# A minibinder for an HTH MarR-type protein

The target is an HTH marR-type domain-containing protein from Methanobacteriaceae.

Target sequence: MPFEDIPTAPFISIIYREHAKYINENVKQEELSFGLHPLLIIIYRNDGISQEQLAEALHLNESTITRNLKKLEDKGLIEKIKDKRKKIIKVTPKGGNIAQKVMNYDAMWDEKIKENLTDEEYDNFLKILRKISEDLI

Starting minibinder: GLTLDQRIARAYREANRALERMARYFYDVAANGPSGGDRREASRQLYLVLWAQHNLDVLIIAIAHERGDLEILDDAFR

Computed backbone of the complex, before any changes:
């Protein structure tokens, strides 16, 4: 009754906002943040990715990517390597350890969401999210 | 002093905190109010407040992308 007639968008915003707060709280001491963590995770999962591929994957312009990659490089989490005519990006050992910790925090977030759901409800939630997301990308 | 991005993120946090208080109040009245009329009115107000929070999130995300500064989101979502 309290949420009667409320469409999907405000609820998506609540979940997004709460996840962002959760990530920021858990990664403070890892020299990472909500804004920087997607870059690190994508580089970790796609070792040798180019800046152009990163910008495309994140829907960000290249100048934004360049600025944020410098922050990761200054923290010792990634390195840029010239491979013939293009720059590729590799995660450092320090960056890899932090990326694994962040992925563990995301797994813990999923467990937090599951706490008030049945296994069937949670599985259905994921299936619906994936179906909608695939249709929209 | 605070940078422009820090001022923007602070303004977002202050606005969001106020909307969260309103949402909690209207949720409580919509669930537990003394009459059906009060509960329906609170549900309509809750609709507007949650939509306002959504639009505020859209705004801060758009500002971060336009400015190319993802740290504004770190500050906003703390």
């Amino acid at each position: 009754m309290p949420f009667e007639d409320i469409p999907t968008a405000p609820f998506i915003s609540i979940i997004y906002r709460e996840h962002a707060k959760y990530i920021n709280e858990n990664v403070k001491q890892e020299e990472l943040s909500f804004g920087l963590h997607p870059l690190l995770i994508i580089i970790y999962r796609n070792d040798g990715i180019s800046q152009e591929q990163l910008a495309e994957a994140l829907h960000l312009n290249e100048s934004t990517i360049t600025r944020n990659l410098k922050k990761l490089e200054d923290k010792g989490l990634i390195e840029k390597i010239k491979d013939k005519r293009k720059k590729i990006i590799k995660v450092t050992p320090k960056g890899g350890n932090i990326a694994q910790k962040v992925m563990n925090y995301d797994a813990m977030w999923d467990e937090k969401i599951k706490e008030n759901l049945t296994d069937e409800e949670y599985d259905n939630f994921l299936k619906i999210l994936r179906k909608i997301s695939e249709d929209l990308i | 002093g605070l940078t422009l991005d820090q001022r923007i993120a602070r303004a977002y946090r202050e606005a969001n905190r106020a909307l969260e208080r309103m949402a909690r109040y209207f949720y409580d009245v919509a669930a537990n109010g003394p009459s059906g009329g009060d509960r329906r009115e609170a549900s309509r107000q809750l609709y507007l407040v949650l939509w306002a929070q959504h639009n505020l999130d859209v705004l801060i995300i758009a500002i971060a992308h336009e400015r190319g500064d993802l740290e504004i989101l770190d500050d906003a979502f703390r």

All structures and binding effects described here come from computed models of the complex, not from measurements.

## The first two helices and the loop beyond them

The first candidate is Y27L+G68H. In binder helix 1, Tyr27 rests against the target's Pro2 and Phe3, while Gly68, in the loop after helix 2, grazes the target's Thr64, Arg67 and Asn68. The ranking is essentially unchanged, so the starting design remains the incumbent, the best so far. Leu27 keeps the tyrosine's partners, and His68 hydrogen-bonds to the target's Asn61, Thr64 and Arg67. Extra hydrogen bonds need not bring a net gain.

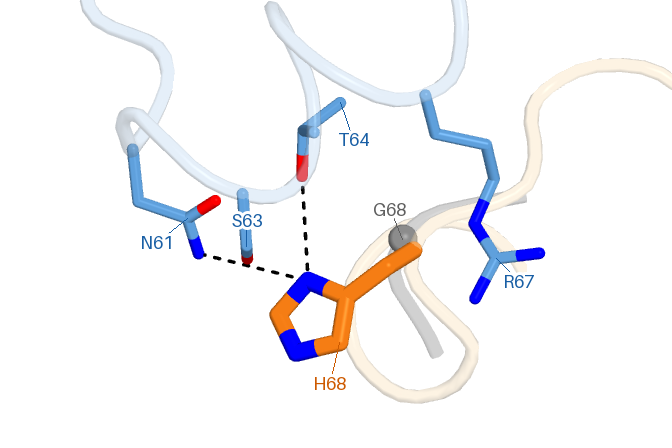
G68H near target Asn61, Ser63, Thr64 and Arg67, with the old side chain gray, the new one orange and target residues blue. Dashes in these pictures mark polar contacts in a single prediction; the description keeps to bonds found in a majority of the models.

L50P+R78G alters Leu50, which lies in helix 2 against the target's Phe3, Ile6 and Ile14, and the terminal Arg78, which brushes the target's Lys21 and Asn24. The candidate ranks worse, and no reliable bound arrangement emerges. Proline lacks the backbone NH that a helix needs and is the likelier culprit, though neither mutation is tested alone.

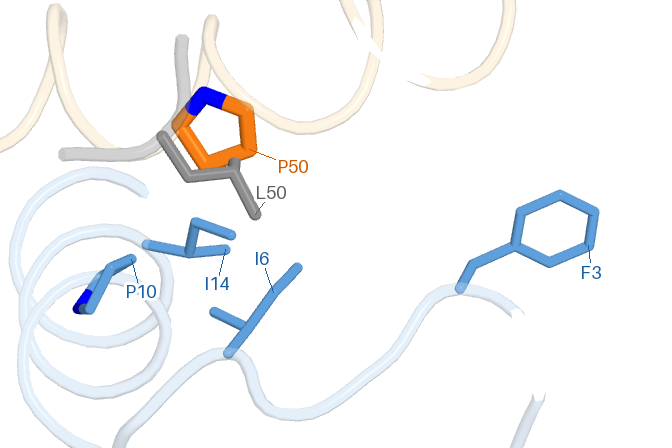
L50P beside target Phe3, Ile6, Pro10 and Ile14.

A30M lengthens a helix 1 residue that touches the target's Pro2. The predicted effect is negative. The binder's placement becomes uncertain, perhaps because methionine needs more room than this spot offers.

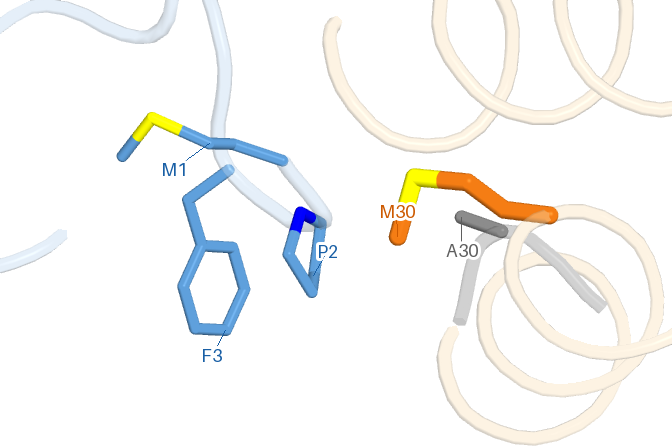
A30M beside target Met1, Pro2 and Phe3.

## The binder's C-terminal region and the target's N-terminus

In H65R+D74S, the original His65 sits late in helix 2 against the target's Leu60. Asp74, in helix 3, hydrogen-bonds to the target's Asn24 and Ser33 and to the backbone of Phe34 and Gly35. This candidate is expected to be a much stronger binder and becomes the incumbent.

Arg65 keeps the Leu60 contact and adds a hydrogen bond to the backbone of target His59. Ser74 retains the bonds to Asn24, Ser33 and Gly35. Nearby, the binder's Arg67 and Gly68 form backbone hydrogen bonds with the target's Arg67 and Asn68, and its Leu70 reaches Leu60. Binder His54 loses a hydrogen bond to target Ala9, and binder Glu71 its salt bridge with target Lys71. Arginine's reach and serine's small, uncharged hydroxyl may together seat this end more snugly, but their contributions cannot be separated.

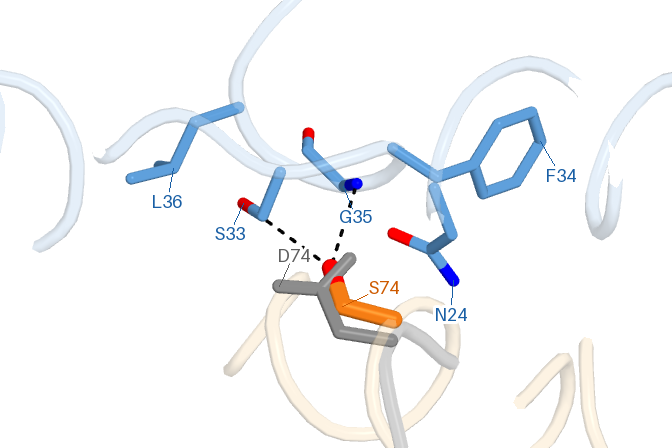
D74S among target Asn24, Ser33, Phe34, Gly35 and Leu36.

L46V+F77P changes both ends of the interface. Leu46, in helix 2, contacts the target's Pro2 and Phe3. Phe77, in the binder's tail, nestles among the target's Tyr16, Arg17, Ala20 and Phe34, with a backbone hydrogen bond to Asn24. The pair is disfavored by the calculation. Val46 only skims Pro2, and Pro77 makes no lasting contact. Lost nonpolar packing probably outweighs the polar contacts that appear elsewhere.

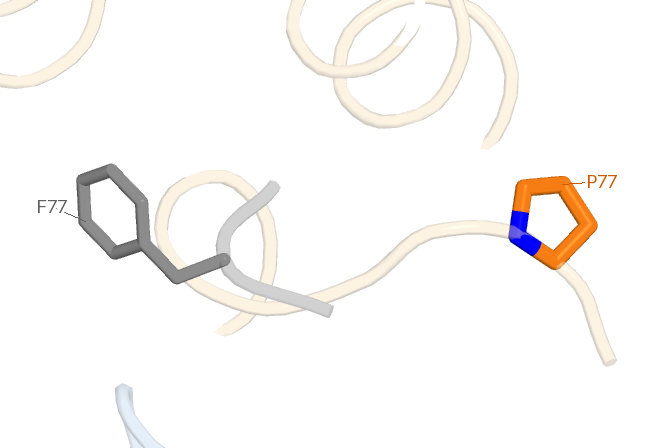
F77P, with the old binder overlaid on the new pose and no target residue close enough to draw.

D69N+L70I acts where the loop enters helix 3. Binder Asp69 forms a salt bridge with target Lys71, while Leu70 fits against the target's Gly35, Leu60 and Asn68 and hydrogen-bonds to Asn68 through its backbone. The candidate ranks lower. Neutral Asn69 hardly reaches Lys71, Ile70 keeps only Gly35, and binder Arg65 loses its contacts. Either the missing charge or isoleucine's branching close to the backbone could be responsible.

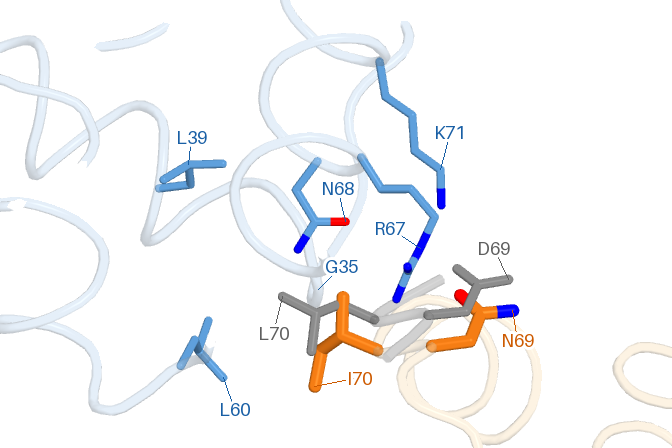
L70I and D69N near target Gly35, Leu39, Leu60, Arg67, Asn68 and Lys71.

F77L replaces the binder's ring among target Tyr16, Arg17, Ala20 and Phe34 with a smaller hydrophobic group. A weaker binder is expected. Leu77 lies against Arg17, Ala20 and Lys21, leaving both aromatic partners and losing the bond to Asn24. A broad, flat ring seems to fill this site better.

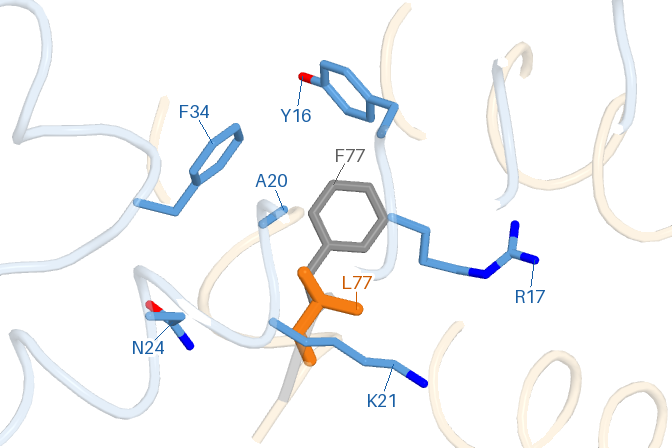
F77L with target Tyr16, Arg17, Ala20, Lys21, Asn24 and Phe34.

E71Q swaps an acid for an amide in helix 3, where binder Glu71 hydrogen-bonds to target Ser33 and leans on Leu36 and Lys71. The predicted effect is strongly negative. Gln71 keeps the Ser33 bond but loses the other contacts, and binder Arg65 leaves target Leu60. The two side chains are similar in size, so attraction to the positive Lys71 probably matters, even without a salt bridge in the incumbent.

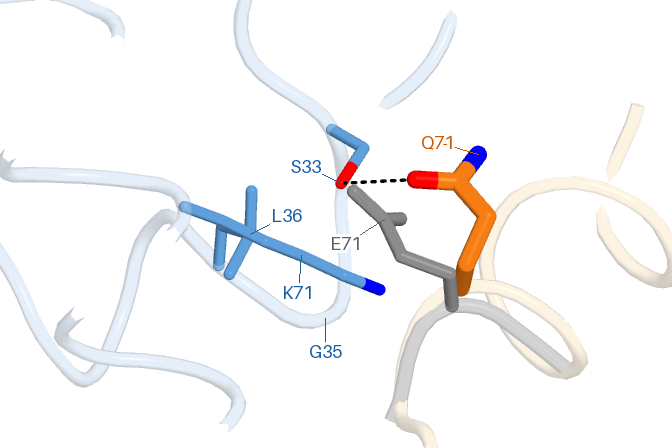
E71Q beside target Ser33, Gly35, Leu36 and Lys71.

S43V+L50A lies in helix 2. In the incumbent, Ser43 lightly touches the target's Met1 and Pro2, and Leu50 meets its Phe3. This candidate ranks far worse. Val43 has no consistent partner, and Ala50 touches target Pro10 in place of Phe3. Shortening the leucine plausibly leaves a hydrophobic gap, although the valine may share the blame.

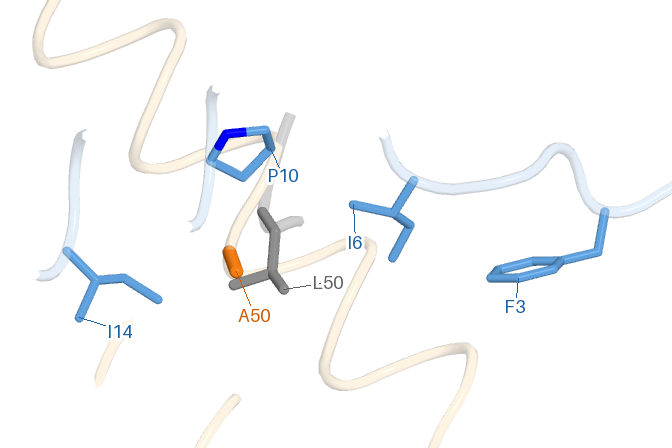
L50A with target Phe3, Ile6, Pro10 and Ile14.

Y27F+E71L removes the hydroxyl from binder Tyr27, next to target Pro2 and Phe3, and the carboxylate from binder Glu71, next to target Ser33, Leu36 and Lys71. The calculation strongly disfavors the result and yields no dependable complex. E71Q makes the lost charge a suspect, but Phe27 cannot be cleared.

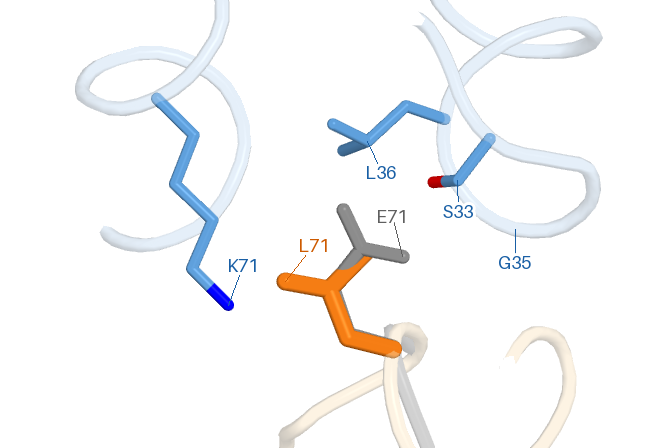
E71L near target Ser33, Gly35, Leu36 and Lys71.

## Helix 3 and its neighbors

R67Y+L70T replaces binder Arg67, whose backbone hydrogen-bonds to the target's own Arg67, and Leu70, the partner of target Gly35, Leu60 and Asn68. The pair ranks lower. Tyr67 makes only glancing contact. Thr70 hydrogen-bonds to Gly35 and Asn68, but neither it nor binder Arg65 now lies against Leu60. Polar bonds appear to be a poor substitute for that packing, though position 67 may also contribute.

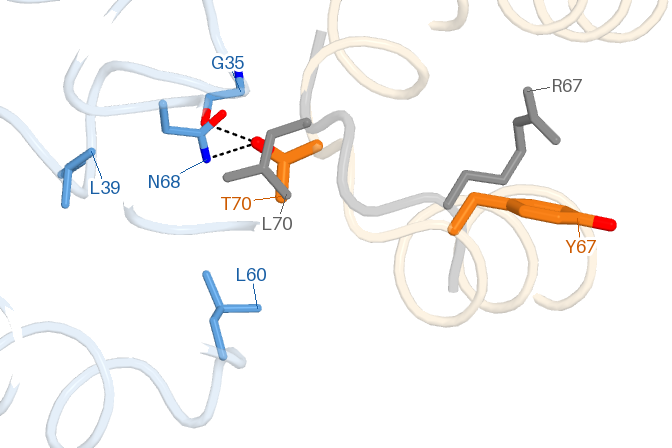
L70T and R67Y with target Gly35, Leu39, Leu60 and Asn68.

S74V puts a branched, nonpolar side chain where binder Ser74 hydrogen-bonds to target Asn24, Ser33 and Gly35. The candidate is expected to be a far weaker binder. Its position on the target is unresolved, plausibly because valine crowds the site and offers no hydroxyl to the polar groups there.

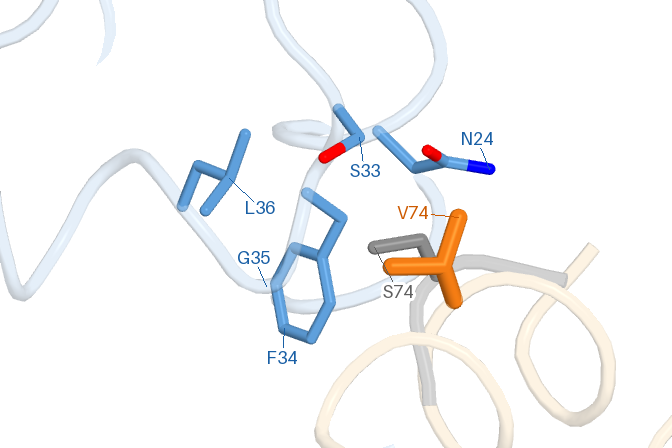
S74V among target Asn24, Ser33, Phe34, Gly35 and Leu36.

L70S shortens the binder leucine that spans target Gly35, Leu60 and Asn68. It ranks much lower. Ser70 merely brushes Gly35 and Asn68, and binder Arg65 again loses Leu60. Isoleucine, threonine and serine all fail to reach Leu60, which suggests that leucine's length and shape matter here.

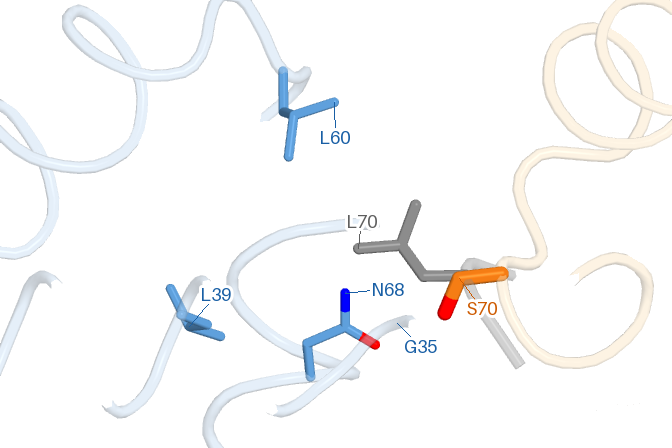
L70S beside target Gly35, Leu39, Leu60 and Asn68.

L46K+F77L brings a charge to binder position 46, beside target Pro2 and Phe3, and again removes the ring that meets target Tyr16, Arg17, Ala20 and Phe34. The predicted effect is negative. This time Leu77 keeps those neighbors, though not the bond to Asn24. Lys46 finds no stable partner, and the binder's Tyr27 and Ala30 both lose Pro2. Lysine probably unsettles this nonpolar patch, but F77L is already unfavorable alone.

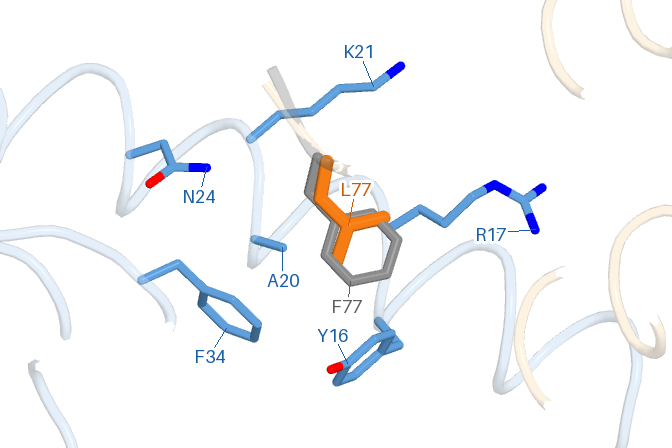
F77L among target Tyr16, Arg17, Ala20, Lys21, Asn24 and Phe34.

E71L now appears by itself, replacing the binder glutamate beside target Ser33, Leu36 and Lys71. It is heavily disfavored by the calculation. Leu71 preserves the packing with Leu36 and Lys71 but cannot hydrogen-bond to Ser33, and binder Arg65 loses its contacts. Glutamine keeps the bond and leucine keeps the packing, yet neither suffices, which points to the negative charge that both lack.

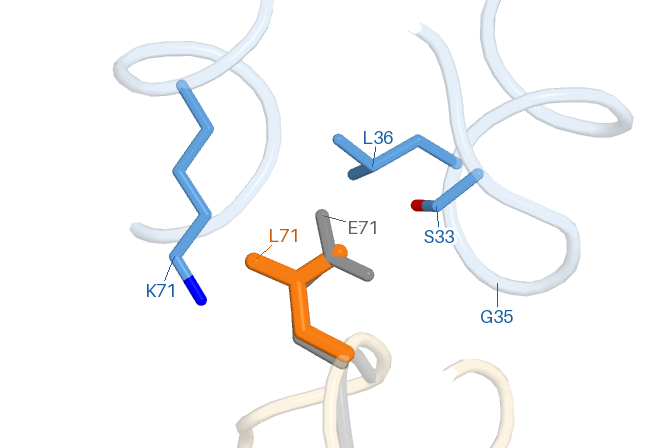
E71L with target Ser33, Gly35, Leu36 and Lys71.

## Helix 1, the tail and positions 65 and 74

A18R+R78Q involves Ala18 in helix 1, which has no persistent target contact, and the binder's terminal Arg78, which grazes target Asn24. The candidate ranks higher and takes over as the incumbent. Arg18 also stays clear of the target, and Gln78 just brushes its Lys21. The contacts do not explain the gain, although removing a positive charge near that lysine might help.

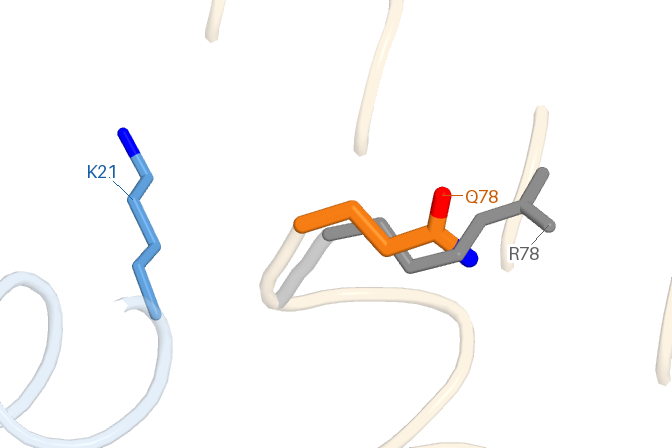
R78Q near target Lys21.

F26Y adds a hydroxyl to a helix 1 residue with no regular partner on the target. It is favored by the calculation and is carried into the new incumbent. Tyr26 makes no lasting contact either, so any benefit is presumably indirect.

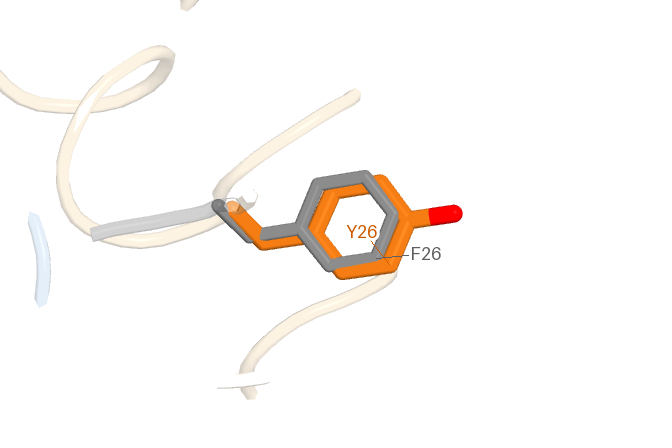
F26Y, with no target residue close enough to draw.

R65W replaces the binder arginine that hydrogen-bonds to the backbone of target His59 and lies against Leu60. The candidate ranks worse. Trp65 makes both interactions too, so the contacts leave the difference unexplained. Arginine's flexibility or charge may suit this target loop better than a rigid ring.

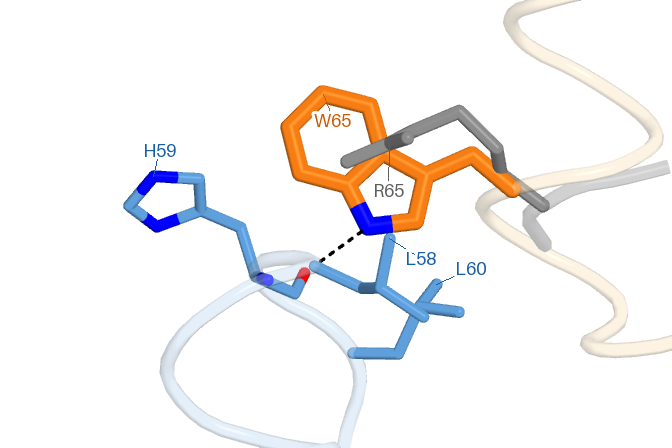
R65W beside target Leu58, His59 and Leu60.

D5P+S74P puts prolines in helices 1 and 3. Binder Asp5 scarcely reaches target Arg67, while Ser74 hydrogen-bonds to target Asn24, Ser33 and Gly35. A much weaker binder is expected. Pro5 has no consistent contact. Pro74 keeps the backbone bond to Asn24 and touches Phe34, but loses Ser33 and Gly35, and binder Arg65 loses its bond to His59. As with valine, the missing polar group probably hurts, and either proline could also distort its helix.

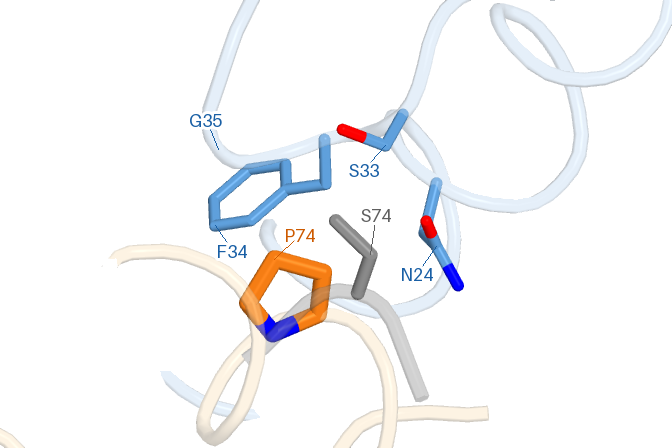
S74P among target Asn24, Ser33, Phe34 and Gly35.

## What this target wants from a binder

The best design carries A18R+F26Y+H65R+D74S+R78Q. It ranks far better than the start, and its interface is predicted with confidence.

Final minibinder: GLTLDQRIARAYREANRRLERMARYYYDVAANGPSGGDRREASRQLYLVLWAQHNLDVLIIAIARERGDLEILSDAFQ

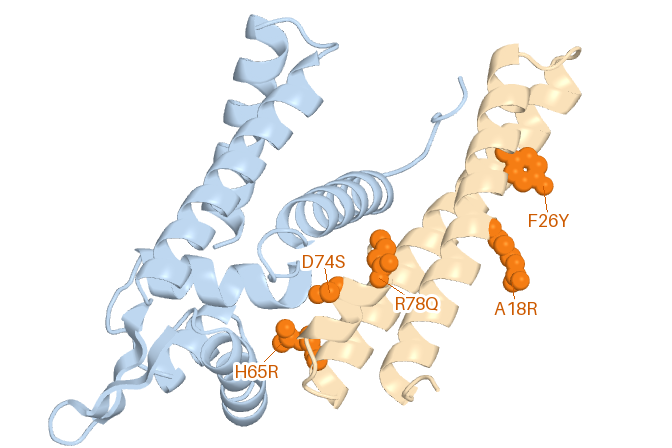
The final complex, with the target pale blue, the binder pale orange and side chains that differ from the start shown as orange spheres.

The predictions favor a precise fit at the binder's C-terminal end. Position 70 prefers leucine, which spans the target's Gly35, Leu60 and Asn68. Position 71 prefers negatively charged glutamate beside target Ser33 and Lys71, and position 74 a small polar serine that bonds to Ser33 and Gly35. Phenylalanine at 77 suits the site between target Tyr16 and Phe34, and arginine at 65 suits the His59 and Leu60 loop. Binder Asp69 pairs with target Arg67 and Lys71, though it is never changed alone.

At the other end, the models favor nonpolar packing against the target's Pro2 and Phe3, with a small alanine at binder position 30 and, on the evidence of paired mutations, leucines at 46 and 50. Between the ends, binder Trp51 covers target Pro7, Ala9 and Pro10, His54 bonds to Ser13, and Asp57 pairs with Arg17, but these positions remain untested.

The predictions argue against neutralizing Glu71, shrinking Leu70 or Phe77, making position 74 nonpolar and enlarging Ala30. Prolines in the helices also look risky. An added hydrogen bond is no guarantee of a better ranking, especially when it comes at the cost of hydrophobic packing.